Student: What are the two sequences?

Tutor: The target is an actinorhodin polyketide synthase protein from actinomycetes, possibly a single domain: MSEQQFTRSDLTRILLEGAGAEEGVDLNGDILDADFEELGYESLALLETGGRIEREYGISLDDTALTDVHTPRQLIELVNGQLLAAA

The starting binder is a nanobody: DVQLVESGGGLVQAGGSLRVSCAASGRTTDTSIMGWFRQAPGKEREFVAAIGYFTGGTYYADSVKGRFTISRDSAKNTVYLQMNSLKPEDTAVYYCAAGGIDSTGYNGLSDNADYWGQGTQVTVSS

Student: Where do they meet?

Tutor: Mainly along the target helix bearing Arg73, Glu77, Gly81 and Leu84. The binder's CDR1 and CDR2 loops hydrogen bond to target Glu77, while CDR3 lies against the same helix. Numbering is sequential along each chain, not by an antibody scheme. Every structure and outcome here is predicted by computer, with no binding measured.

Student: What happens with binder Ser32 to Tyr and Phe54 to Tyr?

Tutor: The mutant scores below the starting design. In CDR1, position 32 trades a hydrogen bond with target Glu77 for packing on Arg73. In CDR2, Tyr54 keeps its backbone bond but packs on target Gln74 instead of Arg73 and Glu77. The start remains the best design so far, and each mutant builds on whichever design holds that place.

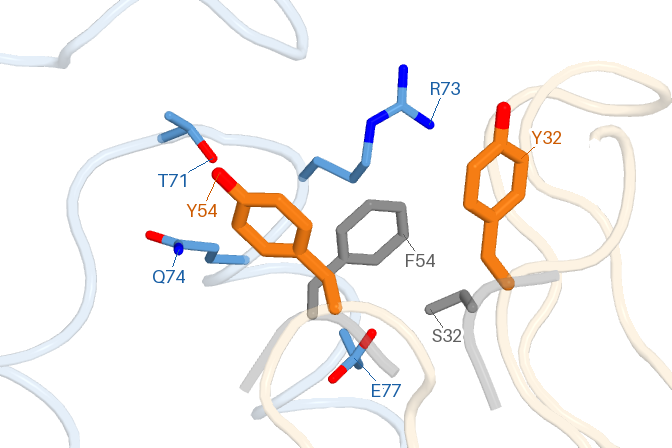
Ser32 to Tyr and Phe54 to Tyr near target Arg73, Gln74 and Glu77, with old side chains gray, new ones orange and target residues blue. These views use one predicted model apiece and draw its polar contacts as dashes; only those that persist from model to model count as bonds in the text.

Student: And Ile33 to Val, Thr55 to Ile and Leu109 to Glu?

Tutor: A large predicted loss, with no reliable placement of the binder. Isoleucine lacks the hydroxyl Thr55 offers target Glu77, and Glu109 puts charge where leucine meets target Leu84. Either could hurt.

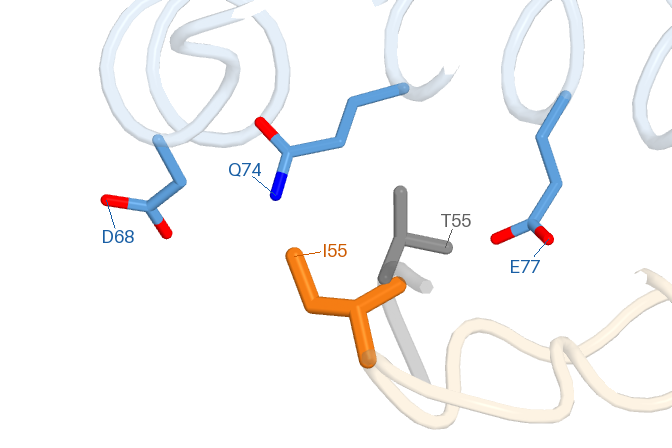
Thr55 to Ile near target Gln74 and Glu77, overlaid on the earlier pose.

Student: What about Phe54 to Ile, Tyr59 to Leu and Ser110 to Asp?

Tutor: The modelled interaction gets much weaker, and its geometry is uncertain. Two rings disappear from the target helix, including CDR2's Tyr59, which covers target Gly81 and Gln82. Blame cannot be apportioned.

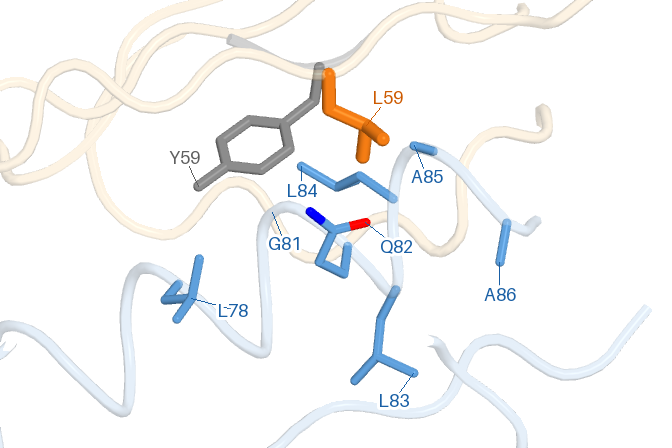
Tyr59 to Leu near target Gly81 and Gln82, overlaid on the earlier pose.

Student: Tyr59 to Val with Gly108 to Ser?

Tutor: That scores far below the start, without a dependable pose. Gly108 only grazes target Gln5. Having no side chain, target Gly81 leaves a flat patch that plausibly suits a ring better than valine.

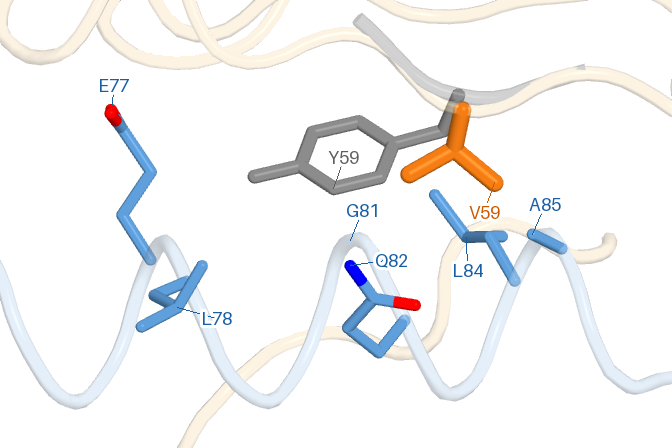
Tyr59 to Val near target Gly81 and Gln82, overlaid on the earlier pose.

Student: How do Phe54 to Leu and Tyr59 to Ile fare?

Tutor: They bring a large predicted loss and no settled complex. Both positions stay hydrophobic, so greasiness alone seems insufficient to replace the rings on the target helix.

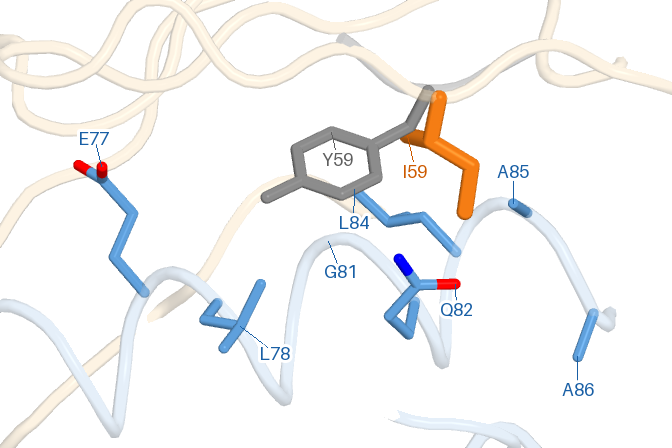
Tyr59 to Ile near target Gly81 and Gln82, overlaid on the earlier pose.

Student: And Ile33 to Thr, Tyr59 to Val and Ile101 to Thr?

Tutor: Far below the start again, with the placement unresolved. Besides removing the ring, this shrinks CDR3's Ile101, which packs on target Arg73.

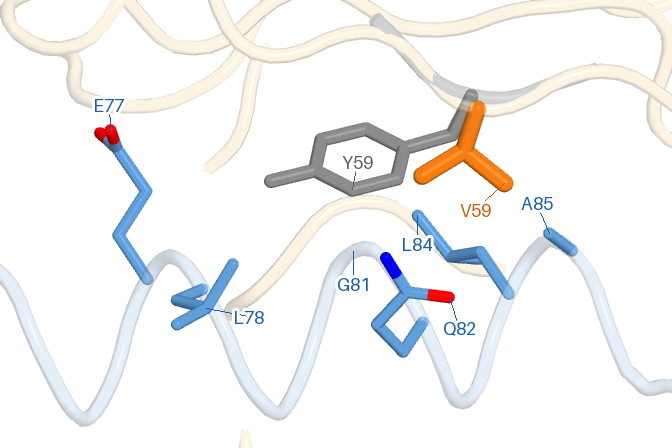
Tyr59 to Val beside target Gly81, Gln82 and Leu84, overlaid on the earlier pose.

Student: What about Thr55 to Lys and Tyr106 to Thr?

Tutor: The modelled interaction is much weaker, with no trustworthy pose. Lysine might pair with target Glu77, but may be too long for threonine's close hydrogen bonding. The ring against target Ile76 and Asn80 also goes.

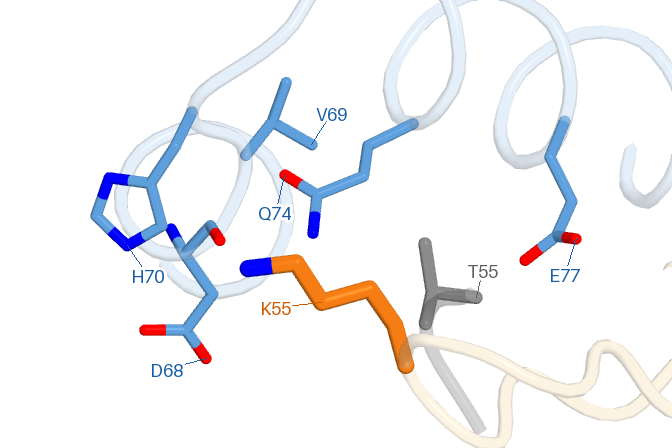
Thr55 to Lys near target Gln74 and Glu77, overlaid on the earlier pose.

Student: Ile33 to Met, Phe54 to Ser and Gly99 to Met?

Tutor: A predicted gain. Met33 packs on target Glu77, Asn80 and Gly81, where isoleucine made little contact, and Met99 extends from CDR3 to target Gln5 and Asn80. These flexible chains probably fill empty space. Ser54 gives up the ring's packing but keeps the backbone bond to Glu77. The binder shifts, losing Ser32's hydrogen bond and Tyr106's packing. All three substitutions carry forward in the best design so far.

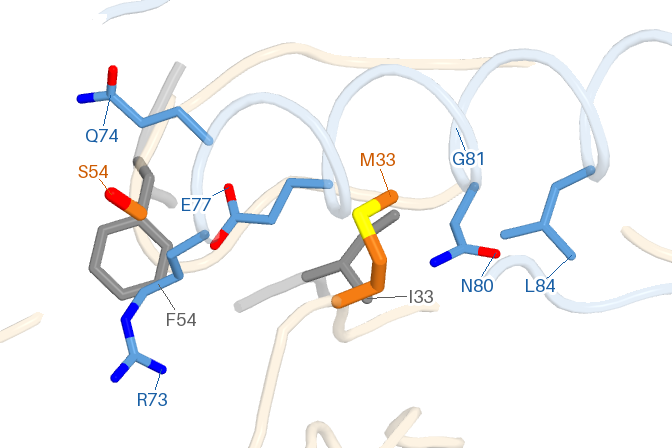
Phe54 to Ser and Ile33 to Met near target Glu77, Asn80 and Gly81.

Student: Then Tyr53 to Trp, Met99 to Ile and Asn107 to Gly?

Tutor: This scores below the best design so far. Trp53 makes a backbone bond to target Glu77, and position 107 has no lasting contact either way. Ile99 loses target Gln5 and Asn80 and merely brushes Leu84, suggesting that methionine's reach matters.

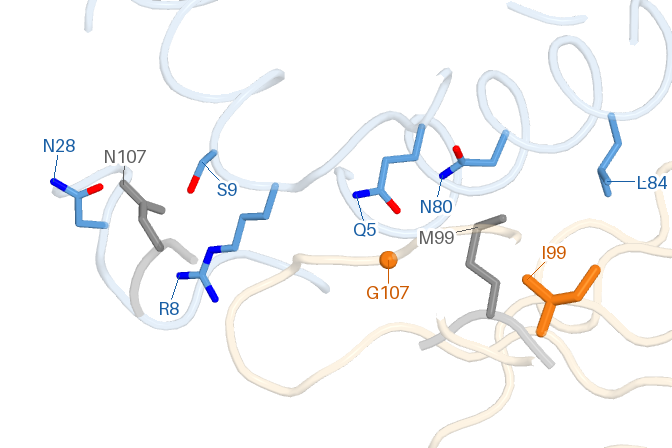
Met99 to Ile and Asn107 to Gly, with target Gln5, Asn80 and Leu84.

Student: What do Gly52 to Leu and Gly105 to Phe do?

Tutor: They give a large predicted loss and no credible pose. The glycines lie lightly against target Glu77 and Arg8, respectively. Added bulk could crowd either spot or restrict a loop.

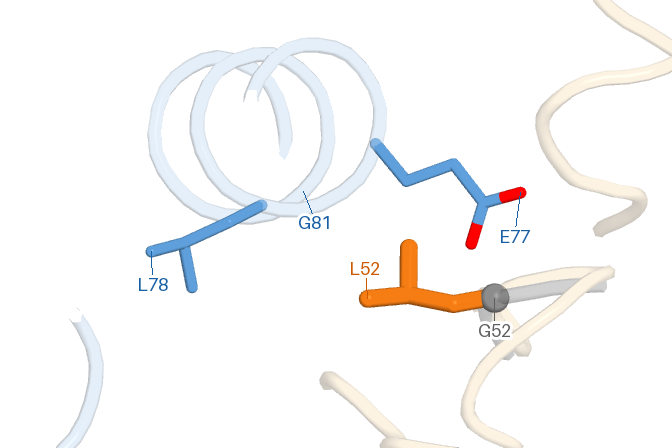
Gly52 to Leu near target Glu77, Leu78 and Gly81.

Student: Ser32 to Gly, Asn107 to Gly and Asn112 to Ser?

Tutor: The modelled interaction is essentially unchanged. These positions have faint contacts at most, although the binder moves and Met99 leaves target Asn80. Nothing is kept.

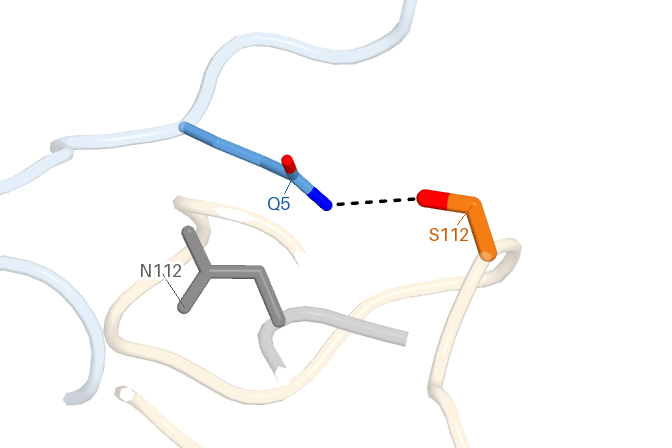
Asn112 to Ser near target Gln5, with the old binder overlaid on the new pose.

Student: And Ser103 to Gly with Asn107 to Gly?

Tutor: It scores about level and is not kept. Position 103 loses a faint touch on target Leu32, and 107 gains one on Gln5. The pose moves, costing Thr55 a hydrogen bond to target Glu77 without evident penalty.

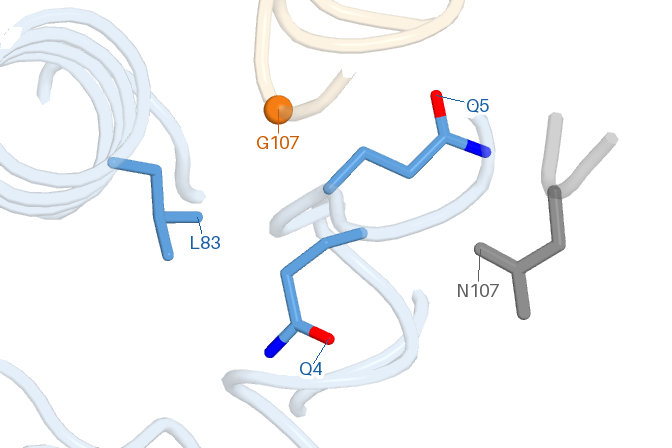
Asn107 to Gly near target Gln5, with the old binder overlaid on the new pose.

Student: What about Met33 to Ala and Asp102 to Tyr?

Tutor: The modelled interaction gets far weaker, and the placement is unreliable. Alanine cannot match Met33's reach across the target helix, and tyrosine cannot form Asp102's salt bridge with target Arg8. Either may be responsible.

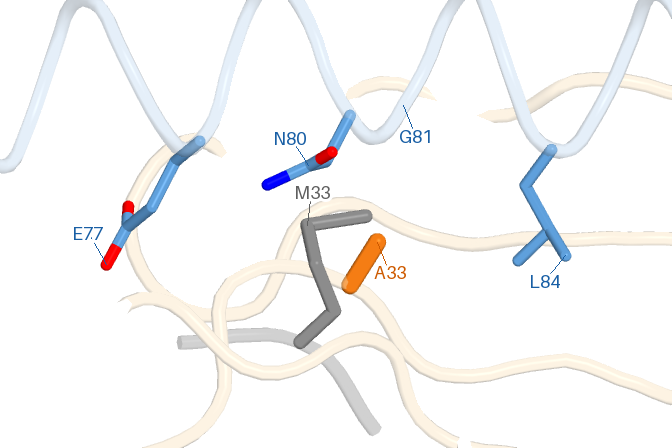
Met33 to Ala near target Glu77, Asn80 and Gly81.

Student: Ser32 to Gly with Tyr59 to Asn?

Tutor: A large predicted loss. Asn59 touches target Gly81 and hydrogen bonds to its backbone, but loses Gln82. As the binder shifts, Met99 and Ile101 lose target Asn80 and Ile76. Gly32 was tolerated earlier, which points to the missing ring.

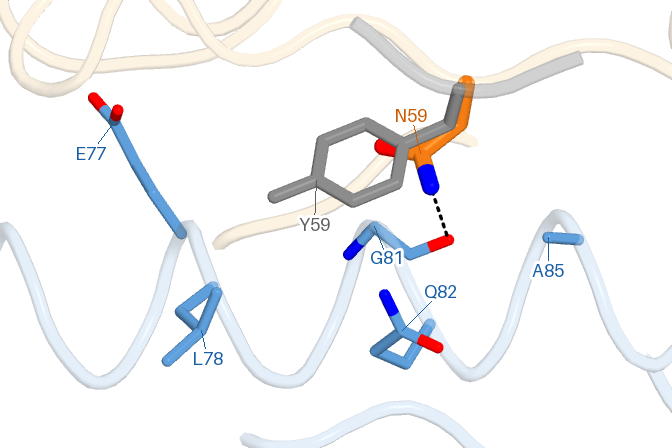
Tyr59 to Asn near target Gly81 and Gln82.

Student: How about Gly52 to Leu and Asp114 to Glu?

Tutor: No appreciable predicted change, so neither is kept. Leu52 packs on target Glu77, and the longer Glu114 reaches target Met1, bonding to its backbone. The shifted pose costs Thr55 its bonds to Glu77, perhaps cancelling those additions. Leucine can therefore fit at 52, casting suspicion on the earlier Phe105.

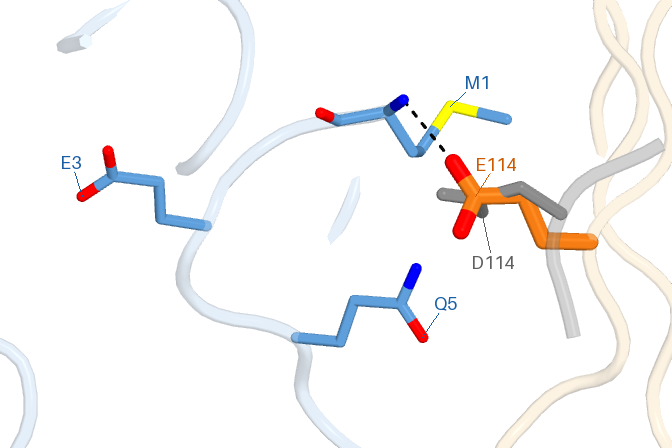
Asp114 to Glu near target Met1, Glu3 and Gln5.

Student: And Thr55 to Asn with Gly105 to Tyr?

Tutor: That scores far below the best design so far. Asn55 keeps the backbone bond to target Glu77 but loses the side-chain bond and the packing on Gln74 and Glu77, though Ser54 gains a bond to Glu77. Tyr105 finds no stable contact. Both substitutions are suspect.

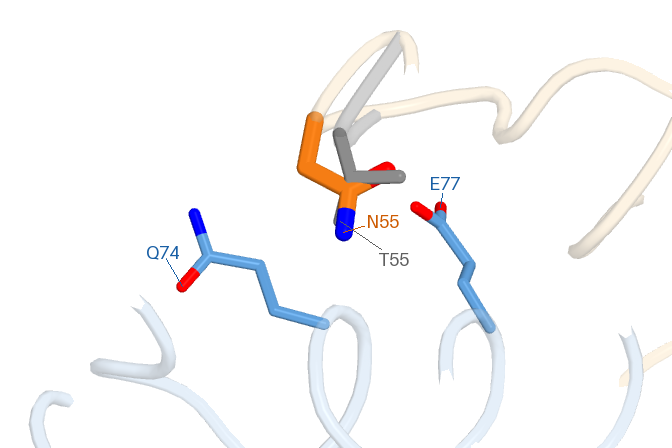
Thr55 to Asn near target Gln74 and Glu77.

Student: What follows from Tyr53 to Trp and Ile101 to Leu?

Tutor: The modelled interaction gets stronger, and both carry forward. Trp53 forms a backbone bond to target Glu77, which tyrosine was only grazing. Leu101 keeps target Ile76 but leaves Leu32 and Arg73. The gain may come from repositioning: binder Phe37 and Ala97 now pack on target Met1, and binder Asp111 bonds to target Ser9.

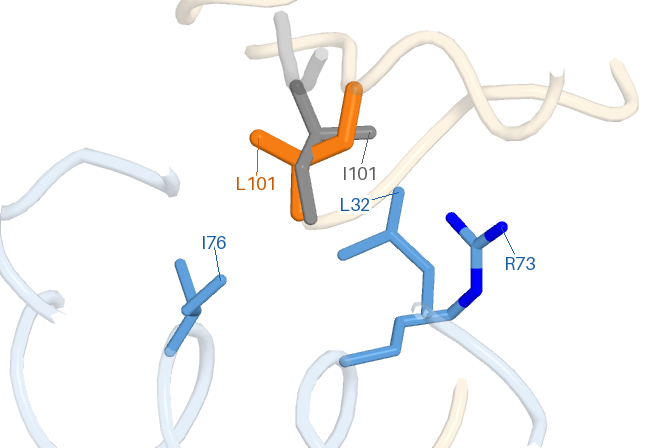
Ile101 to Leu near target Leu32, Arg73 and Ile76.

Student: Thr29 to Ser and Met33 to Leu?

Tutor: This scores above the best design so far and replaces it. Met33 was by now packing only on target Glu77, whereas Leu33 also covers Asn80 and Gly81, so its branched shape may suit this pose better. Ser29 just brushes target Arg73, and framework Phe47 gains target Ala85.

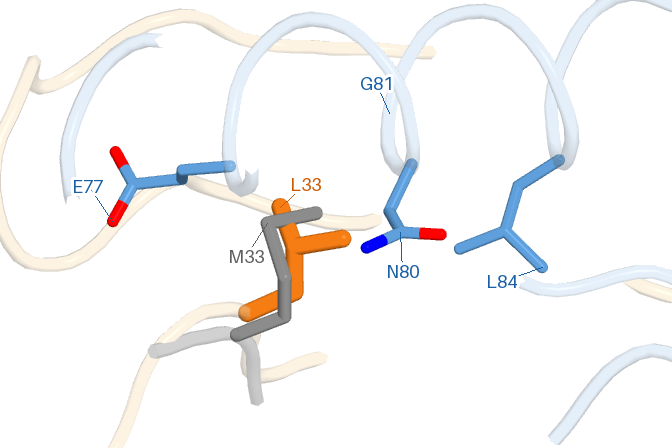
Met33 to Leu near target Glu77, Asn80 and Gly81.

Student: And Gly52 to Tyr, Tyr59 to Ala and Ser103 to Tyr?

Tutor: A large predicted loss, with no convincing pose. Alanine strips the ring from target Gly81 and Gln82, while tyrosines add bulk at marginal contacts with target Glu77 and Leu32.

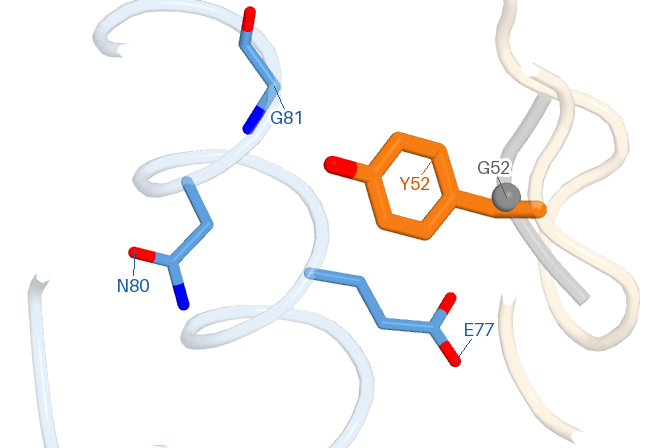
Gly52 to Tyr near target Glu77, Asn80 and Gly81.

Student: Which design is best overall?

Tutor: The one with Ser29, Leu33, Trp53, Ser54, Met99 and Leu101. It scores far above the start, with a confidently predicted interface: DVQLVESGGGLVQAGGSLRVSCAASGRTSDTSLMGWFRQAPGKEREFVAAIGWSTGGTYYADSVKGRFTISRDSAKNTVYLQMNSLKPEDTAVYYCAAMGLDSTGYNGLSDNADYWGQGTQVTVSS

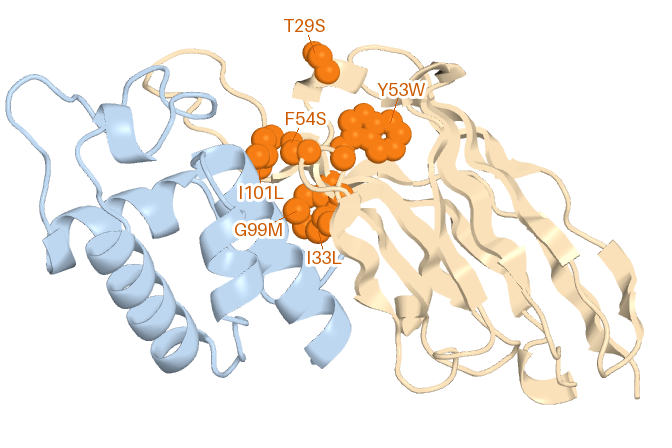
The final complex, target pale blue and binder pale orange, with side chains that differ from the start as orange spheres.

Student: So what does this target want?

Tutor: The predictions favor surrounding target Glu77 with hydrogen bonds from the backbone of binder residues 53 to 55 and the small hydroxyl side chains of Ser54 and Thr55. They favor hydrophobic cover along the helix: Leu33 over target Asn80 and Gly81, Tyr59 over Gly81 and Gln82, Leu101 on Ile76, and Phe47 on Leu84 and Ala85. A long Met99 reaches target Asn80 and the N-terminus, where binder Phe37 and Trp116 pack on Met1, and binder Asn112 and Asp114 bond to Gln5.

They argue against replacing Tyr59 or Thr55, shortening Met99, or putting a ring at 105. Every mutant changes several positions, however, so each preference remains an inference.